Varying a minibinder against a Bacillales sigma-24 subunit

The target is the ECF subfamily RNA polymerase sigma-24 subunit from Bacillales, one of the sigma factors that direct bacterial RNA polymerase to promoters. Its binding site is mostly helical and mixes hydrophobic and charged side chains. Every structure and binding outcome here is predicted, and none has been measured.

Target sequence: MEIEQIIAEHGDYLLKVAYLYVKNEATAEDIVQDVFIAFYQKQQQFRQESSLRTYLVKMTVNRSHDYLRSWKSKRLSLFEKIIGRATTITPEKELLAKTTKQELVTALFTLSVPYREVLILYYFEEMTTVDIAKLVRCPEATIRTRLQRARKQLASIIGDDDWEVLRYESI

Starting binder, 64 residues in three helices: MRRDDDDDDDEEELIDALIYLILFLFFVESEEDIDEFLRRFKRRFRGTSNYERFYKIYVRFLYN

This is the structural model for those sequences.
Amino acid sequence: MEIEQIIAEHGDYLLKVAYLYVKNEATAEDIVQDVFIAFYQKQQQFRQESSLRTYLVKMTVNRSHDYLRSWKSKRLSLFEKIIGRATTITPEKELLAKTTKQELVTALFTLSVPYREVLILYYFEEMTTVDIAKLVRCPEATIRTRLQRARKQLASIIGDDDWEVLRYESI
Amino acid sequence: MRRDDDDDDDEEELIDALIYLILFLFFVESEEDIDEFLRRFKRRFRGTSNYERFYKIYVRFLYN
Repeated sequence: MEIEQIIAEHGDYLLKVAYLYVKNEATAEDIVQDVFIAFYQKQQQFRQESSLRTYLVKMTVNRSHDYLRSWKSKRLSLFEKIIGRATTITPEKELLAKTTKQELVTALFTLSVPYREVLILYYFEEMTTVDIAKLVRCPEATIRTRLQRARKQLASIIGDDDWEVLRYESI
Repeated sequence: MRRDDDDDDDEEELIDALIYLILFLFFVESEEDIDEFLRRFKRRFRGTSNYERFYKIYVRFLYN
């Protein structure tokens, strides 16, 4: 109801949404702060067009995209010409001390941003492919393809042992 | 263009369950979040052949 209550109810969730884009806690905090400032300034424009959660998530996605464009522009001018597409695959080596929970979450972050976001928006935010297409500004057919590929990539990143746990209910 | 094979349908359900589990593990921090997740799980998988299997897996991750 009040802005402080809205921040308390939604702040942590939006931080996690932003973190999925930028993989940096401080940057995610800046994004969410910008979202709440913008929401406060435009509060009279929000009514029952969508749920408050959905409205705030859409603002967070948009702000995260803006940040990635700005951040990528500043860093990519050098690294893109040298490194190419070298996704950082230097995963933690001491996986023995980690649980299967950690391996599953790590697999999500191995996906590229376009693939991670469609999984989040479709499965967790329960948005339709039409709604996702409008939000990220690409054709619905592209969203459907990204979902299909994201599902496939995630399954392939999960090792045979982790996949077998779900498949054969070893526990 | 999918095969009309029972194994393929089970595999798609397993992938969906995997995605829900991963997102749950990332987003959920409180008992209220757990209750919301379980309601979403029941809505999504009720009536599927793997419902009881997925439920047991999820409860294990909730309490271990």

The binder's first helix lies across the site, from target Trp163 and Arg151, past Tyr123 and Phe124, to Lys16. Replacements are always in the binder. Each variant is built on and compared with the working design, the best so far.

The first variant takes Phe26 to Tyr and Asn50 to Phe. The predicted effect is positive, and both are kept. Tyr26 stays against target Lys16, Leu20 and Phe109, leaves target Tyr19, and adds a hydrogen bond to the Lys16 backbone. Position 50 has no steady contact either way. The new bond is a plausible cause, though the replacements are not tested separately.

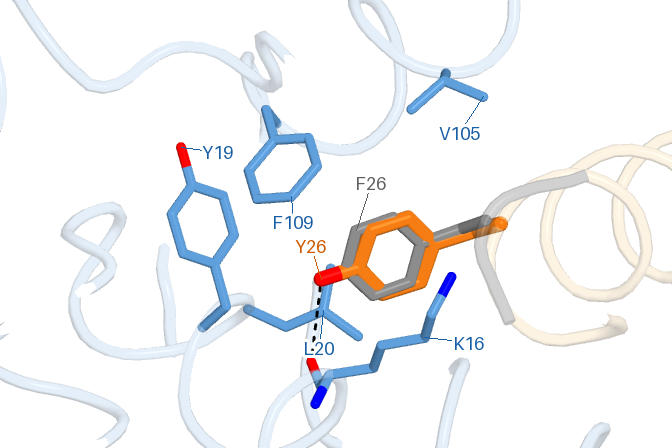
Phe26 to Tyr near target Lys16, Leu20 and Phe109, with the old side chain gray, the new one orange and target residues blue. In every panel, a dashed line is a polar contact in that particular model; the text counts only contacts that most of the models share.

Next come Tyr20 to Trp, Leu25 to Gly and Lys56 to Asn, with a negative predicted effect. Trp20 only grazes target Tyr123, where tyrosine packed. Gly25 trades packing on target Lys101 for a backbone hydrogen bond, and Asn56 loses target Ile171. Thinner packing and glycine's tendency to loosen helices may both contribute.

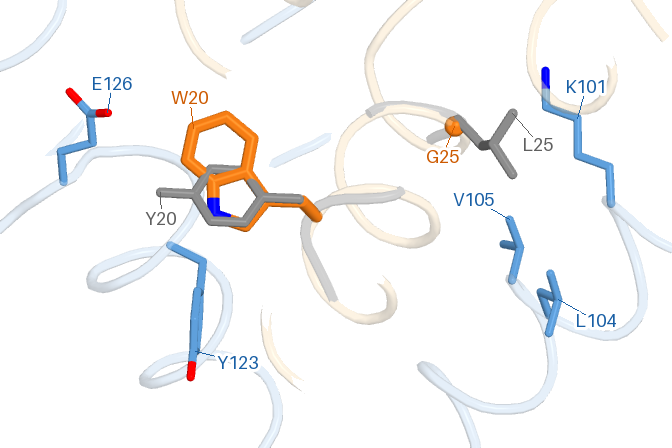
Leu25 to Gly and Tyr20 to Trp, with target Lys101 and Tyr123.

For Glu11 to Val, Tyr26 to Trp and Glu29 to Tyr, the predicted effect is negative. Trp26 keeps the tyrosine's contacts and reaches target Tyr19. However, Val11 loses a salt bridge to target Arg167, and Tyr29 exchanges one to target Lys16 for a hydrogen bond. The lost charge pairs could outweigh the larger ring.

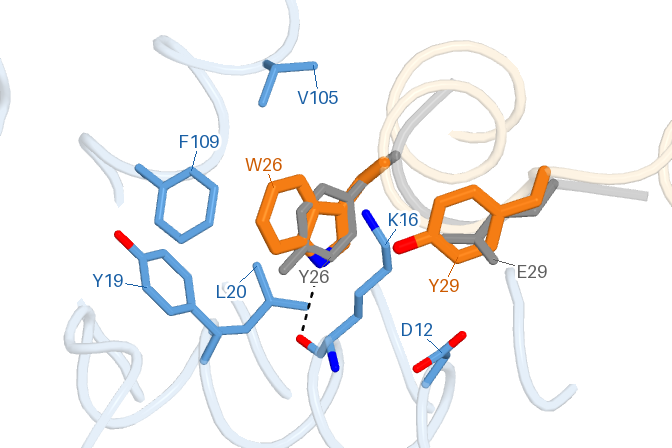
Tyr26 to Trp and Glu29 to Tyr, with target Asp12, Lys16 and Tyr19.

Taking Leu14 to Phe and Phe27 to Tyr has a negative predicted effect. Phe14 adds packing on target Arg167, but binder Glu11 and Glu12 lose their salt bridges. Tyr27 leaves target Tyr13 while staying among Val17, Leu20, Ile120 and Phe124, a hydrophobic pocket that may accommodate a hydroxyl poorly.

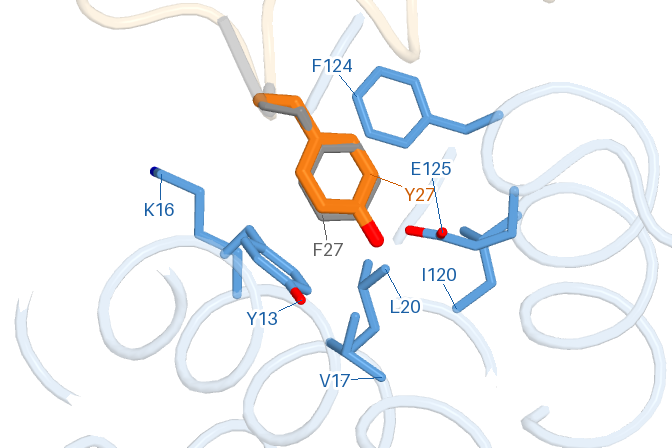
Phe27 to Tyr among target Tyr13, Val17, Leu20, Ile120 and Phe124.

With Ile22 to Val and Phe61 to Ile, the predicted effect is neutral, and neither is kept. The shorter Val22 holds target Leu104 and Leu108 but misses Leu154. Ile61 packs on target Thr100 as well as Lys101. Either both are tolerated or their effects cancel.

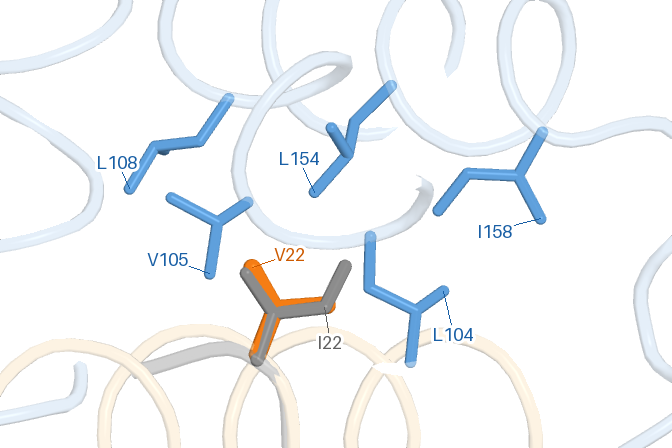
Ile22 to Val beside target Leu104, Leu108 and Leu154.

Glu12 to Arg with Leu21 to Ile is also predicted to be neutral, so the working design stands. Arg12 packs on target Arg151, putting like charges where there was a salt bridge, while position 21 stays at the fringe. That particular bridge appears dispensable.

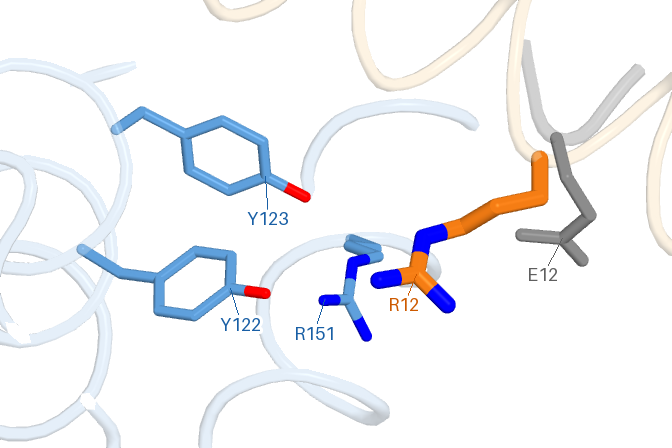
Glu12 to Arg beside target Tyr123 and Arg151.

The next variant combines Leu14 to Val, Ile19 to Met and Phe37 to Met. Its predicted effect is positive, and it becomes the working design. Flexible Met19 reaches target Leu154 in addition to Leu119, Tyr123 and Arg151. Val14 and Met37 keep their predecessors' partners, target Trp163 and Phe124, and binder Leu23 gains target Tyr123. The helix may sit better, but no single replacement can be credited.

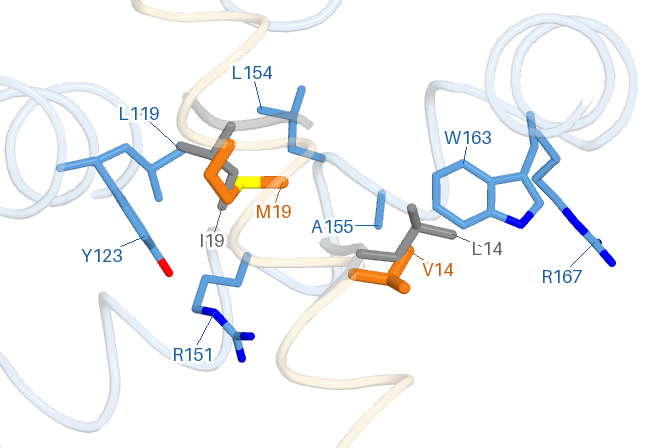
Ile19 to Met and Leu14 to Val, with target Leu119, Tyr123, Leu154 and Trp163.

Returning Val14 to Leu and Met19 to Ile, along with Leu18 to Ile, has a neutral predicted effect and is not adopted. Leu14 slips off target Trp163, Ile19 loses target Leu154, and Ile18 trades target Ala155 and Ile158 for Leu166. Binder Glu11 regains its bridge to target Arg167, perhaps compensating. Methionine at 19 does not seem essential.

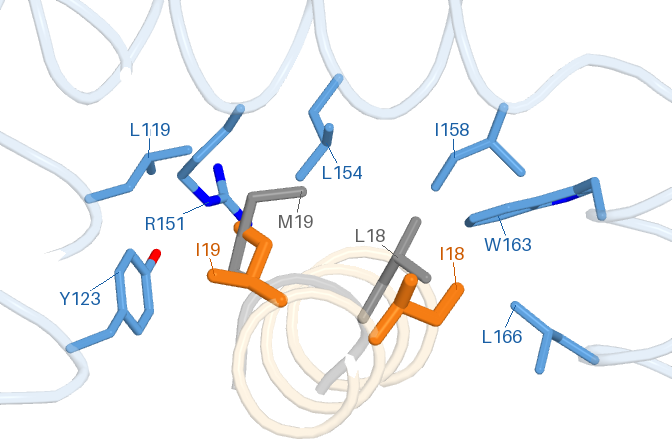
Met19 to Ile and Leu18 to Ile, with target Leu154, Ile158, Trp163 and Leu166.

Ile34 to Val, Lys56 to Arg and Ile57 to Ser give a strongly negative predicted effect. Position 34 has no steady target contact, position 56 loses only a glancing one, and Ser57 still meets target Leu166. The contacts do not explain so large a drop. A small polar serine may cover leucine poorly, or the binder's own fold may suffer.

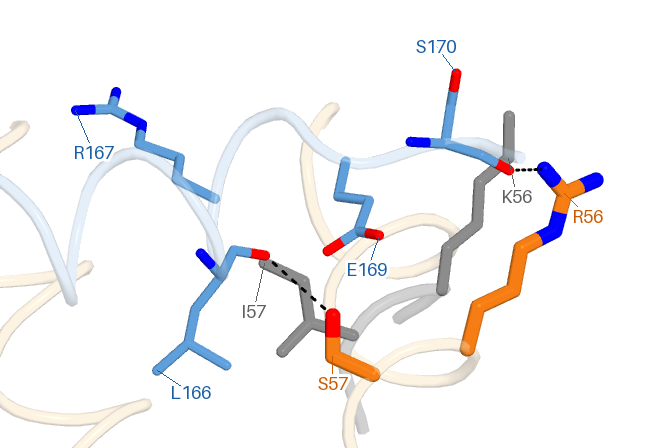
Ile57 to Ser and Lys56 to Arg, near target Leu166 and Glu169.

When Val14 goes to Ala, Arg53 to Leu and Arg60 to Lys, the predicted effect is again strongly negative. Ala14 leaves target Trp163 for Leu166. Leu53 packs on target Val165 and Leu166 but cannot make arginine's hydrogen bond to the target Arg167 backbone. Position 60 has no steady contact, and binder Phe24 comes off target Phe124. These losses may add up.

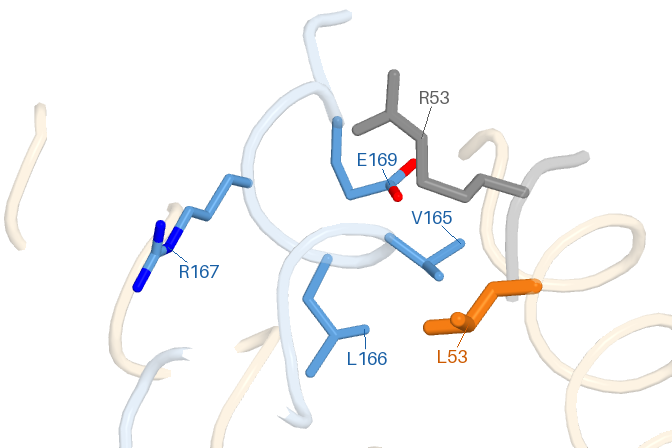
Arg53 to Leu near target Val165, Leu166 and Arg167.

Met1 to Leu and Arg46 to Glu are neutral in predicted effect and are dropped. Both sit in loops with no steady target contact, which probably explains why even a charge reversal matters little.

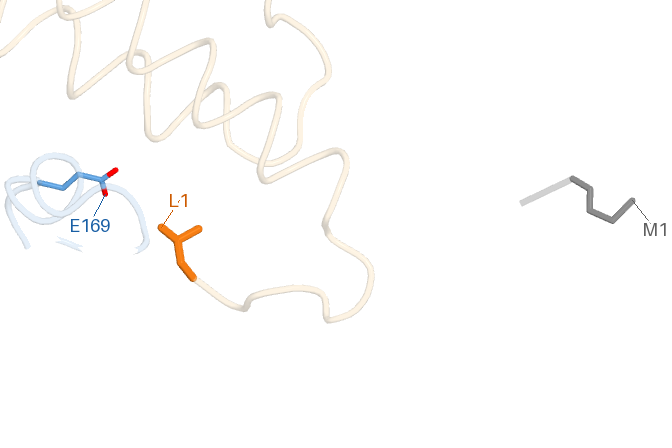
Met1 to Leu, with the old binder laid onto the new pose and target Glu169 drawn.

Met19 to Ile, Tyr20 to Leu and Glu29 to Arg come next. The predicted effect is positive, and all three carry forward. Ile19 gives up target Leu154, and Leu20 only brushes target Tyr123. In the loop after the first helix, Glu29 paired with target Lys16 but lay near the like-charged Asp12. Arg29 reverses this, bridging to Asp12 and packing on both. That may be the better arrangement, though it is not tested alone.

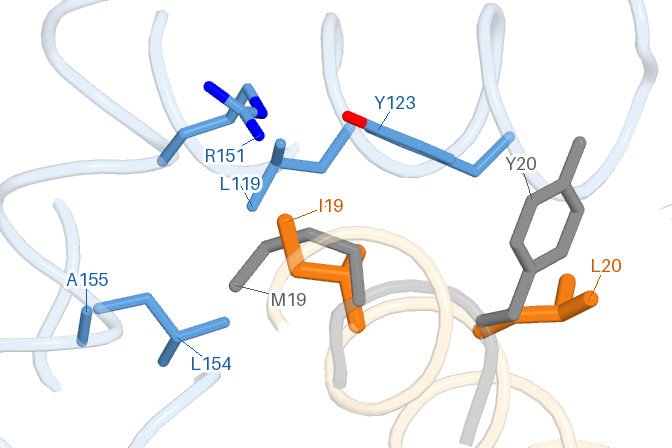
Met19 to Ile and Tyr20 to Leu, with target Leu119, Tyr123 and Leu154.

A variant with Glu12 to Gln, Ile19 to Val and Leu25 to Ile has a neutral predicted effect and is set aside. Gln12 loses the salt bridge to target Arg151, again without evident cost. Val19 falls short of Arg151 but holds target Leu119 and Tyr123, while Ile25 gains target Val105.

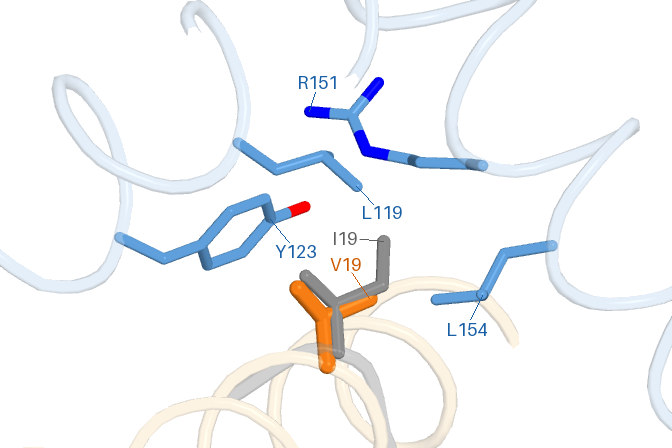
Ile19 to Val near target Leu119, Tyr123 and Arg151.

For Ile19 to Val, Tyr26 to Arg and Arg60 to Tyr, the predicted effect is strongly negative. Val19 was just tolerated, which points toward the other two. Arg26 keeps the hydrogen bonds to target Lys16 but loses target Leu20 and brings a positive charge beside that lysine. Binder Arg29 loses its bridge to target Asp12, and Tyr60 gives up the one Arg60 now makes with target Glu169.

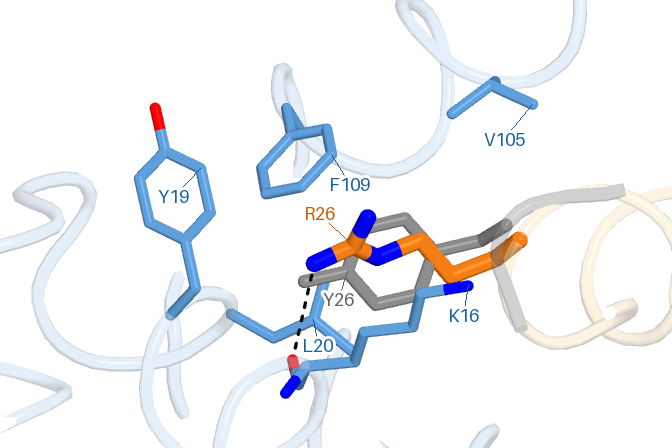
Tyr26 to Arg beside target Lys16, Leu20 and Phe109.

Asp16 to Glu, Phe27 to Asn and Arg40 to Gln produce a strongly negative predicted effect. Glu16 preserves the bonds to target Tyr123 and Arg151. Small, polar Asn27 loses target Lys16, Val17, Leu20 and Ile120, leaving the pocket largely unfilled. Gln40, in the second helix, keeps its hydrogen bonds to the target backbone but loses the salt bridge to target Glu126. The pocket and the bridge are the likely costs.

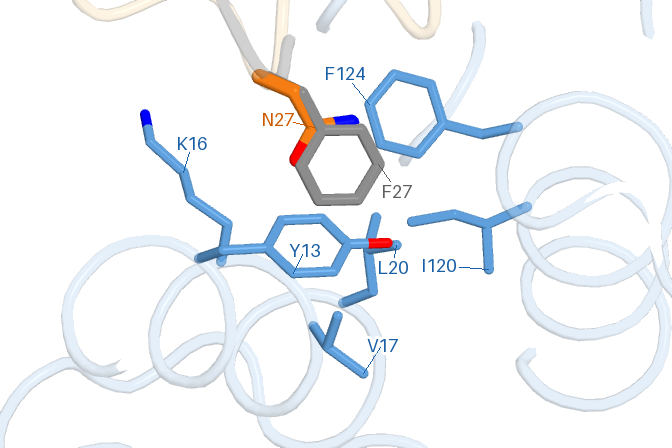
Phe27 to Asn among target Tyr13, Val17, Leu20, Ile120 and Phe124.

With Asp16 to Ser, Phe27 to Ile and Met37 to Gln, the predicted effect is strongly negative too. Ser16 loses the hydrogen bond to target Tyr123 and the bridge to target Arg151, which binder Glu12 also releases. Ile27 is hydrophobic yet misses target Lys16, Val17 and Leu20, suggesting that size and shape matter here. Gln37 still meets target Phe124.

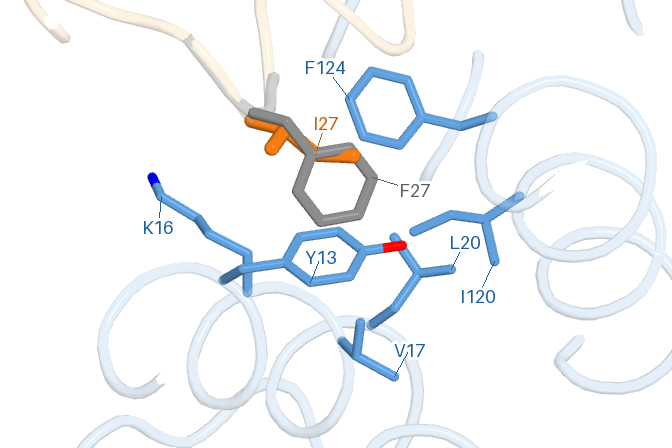
Phe27 to Ile, with target Val17, Leu20, Ile120 and Phe124.

Asp16 to Lys, Leu18 to Asn and Tyr26 to Val have a large negative predicted effect. Lys16 on the binder merely packs on target Tyr123, and neither it nor Glu12 bridges to target Arg151. Asn18 leaves target Ile158 and sets a polar group against target Trp163. Val26 abandons target Lys16, Leu20 and Phe109 for Val105. Any of these could be costly.

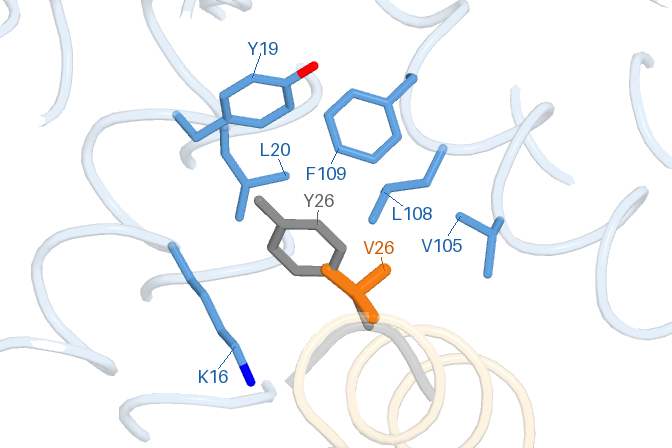
Tyr26 to Val, with target Lys16, Leu20, Val105 and Phe109.

The best design overall carries Leu14 to Val, Tyr20 to Leu, Phe26 to Tyr, Glu29 to Arg, Phe37 to Met and Asn50 to Phe, with position 19 back at isoleucine. It is predicted to bind far better than the start, and its interface is modelled with confidence.

Final sequence: MRRDDDDDDDEEEVIDALILLILFLYFVRSEEDIDEMLRRFKRRFRGTSFYERFYKIYVRFLYN

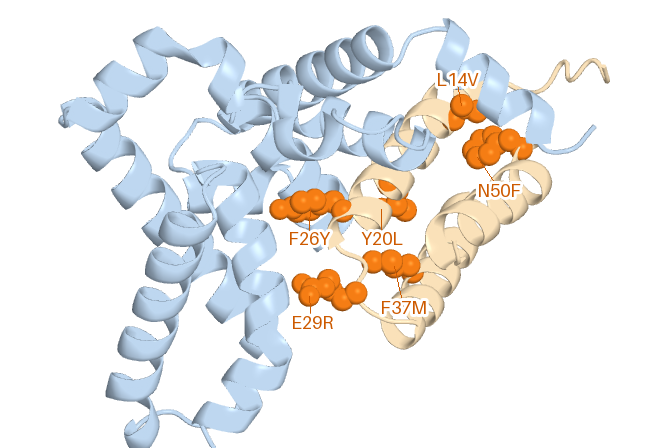
The whole final complex, with the target pale blue, the binder pale orange and side chains that differ from the start as orange spheres.

Since replacements come in groups, preferences at single positions remain inferences. The predictions favor a hydrophobic first helix, with Phe27 filling the pocket around target Val17, Leu20, Ile120 and Phe124, and Tyr26 packing nearby while bonding to the target Lys16 backbone. Medium aliphatic side chains suit binder positions 14, 18, 19, 22, 23 and 25, with some latitude at 19 and 22, and Ile57 covers target Leu166.

Around this core, the predictions favor an acid at binder position 16 for target Tyr123 and Arg151, and arginines at 29, 40 and 60 for target Asp12, Glu126 and Glu169. Arg53 also seems worth keeping, while position 12 is more forgiving. They disfavor small or polar side chains at 18, 25, 27 and 57, replacing Tyr26 with arginine or valine, and leaving target Arg151 without an acidic partner.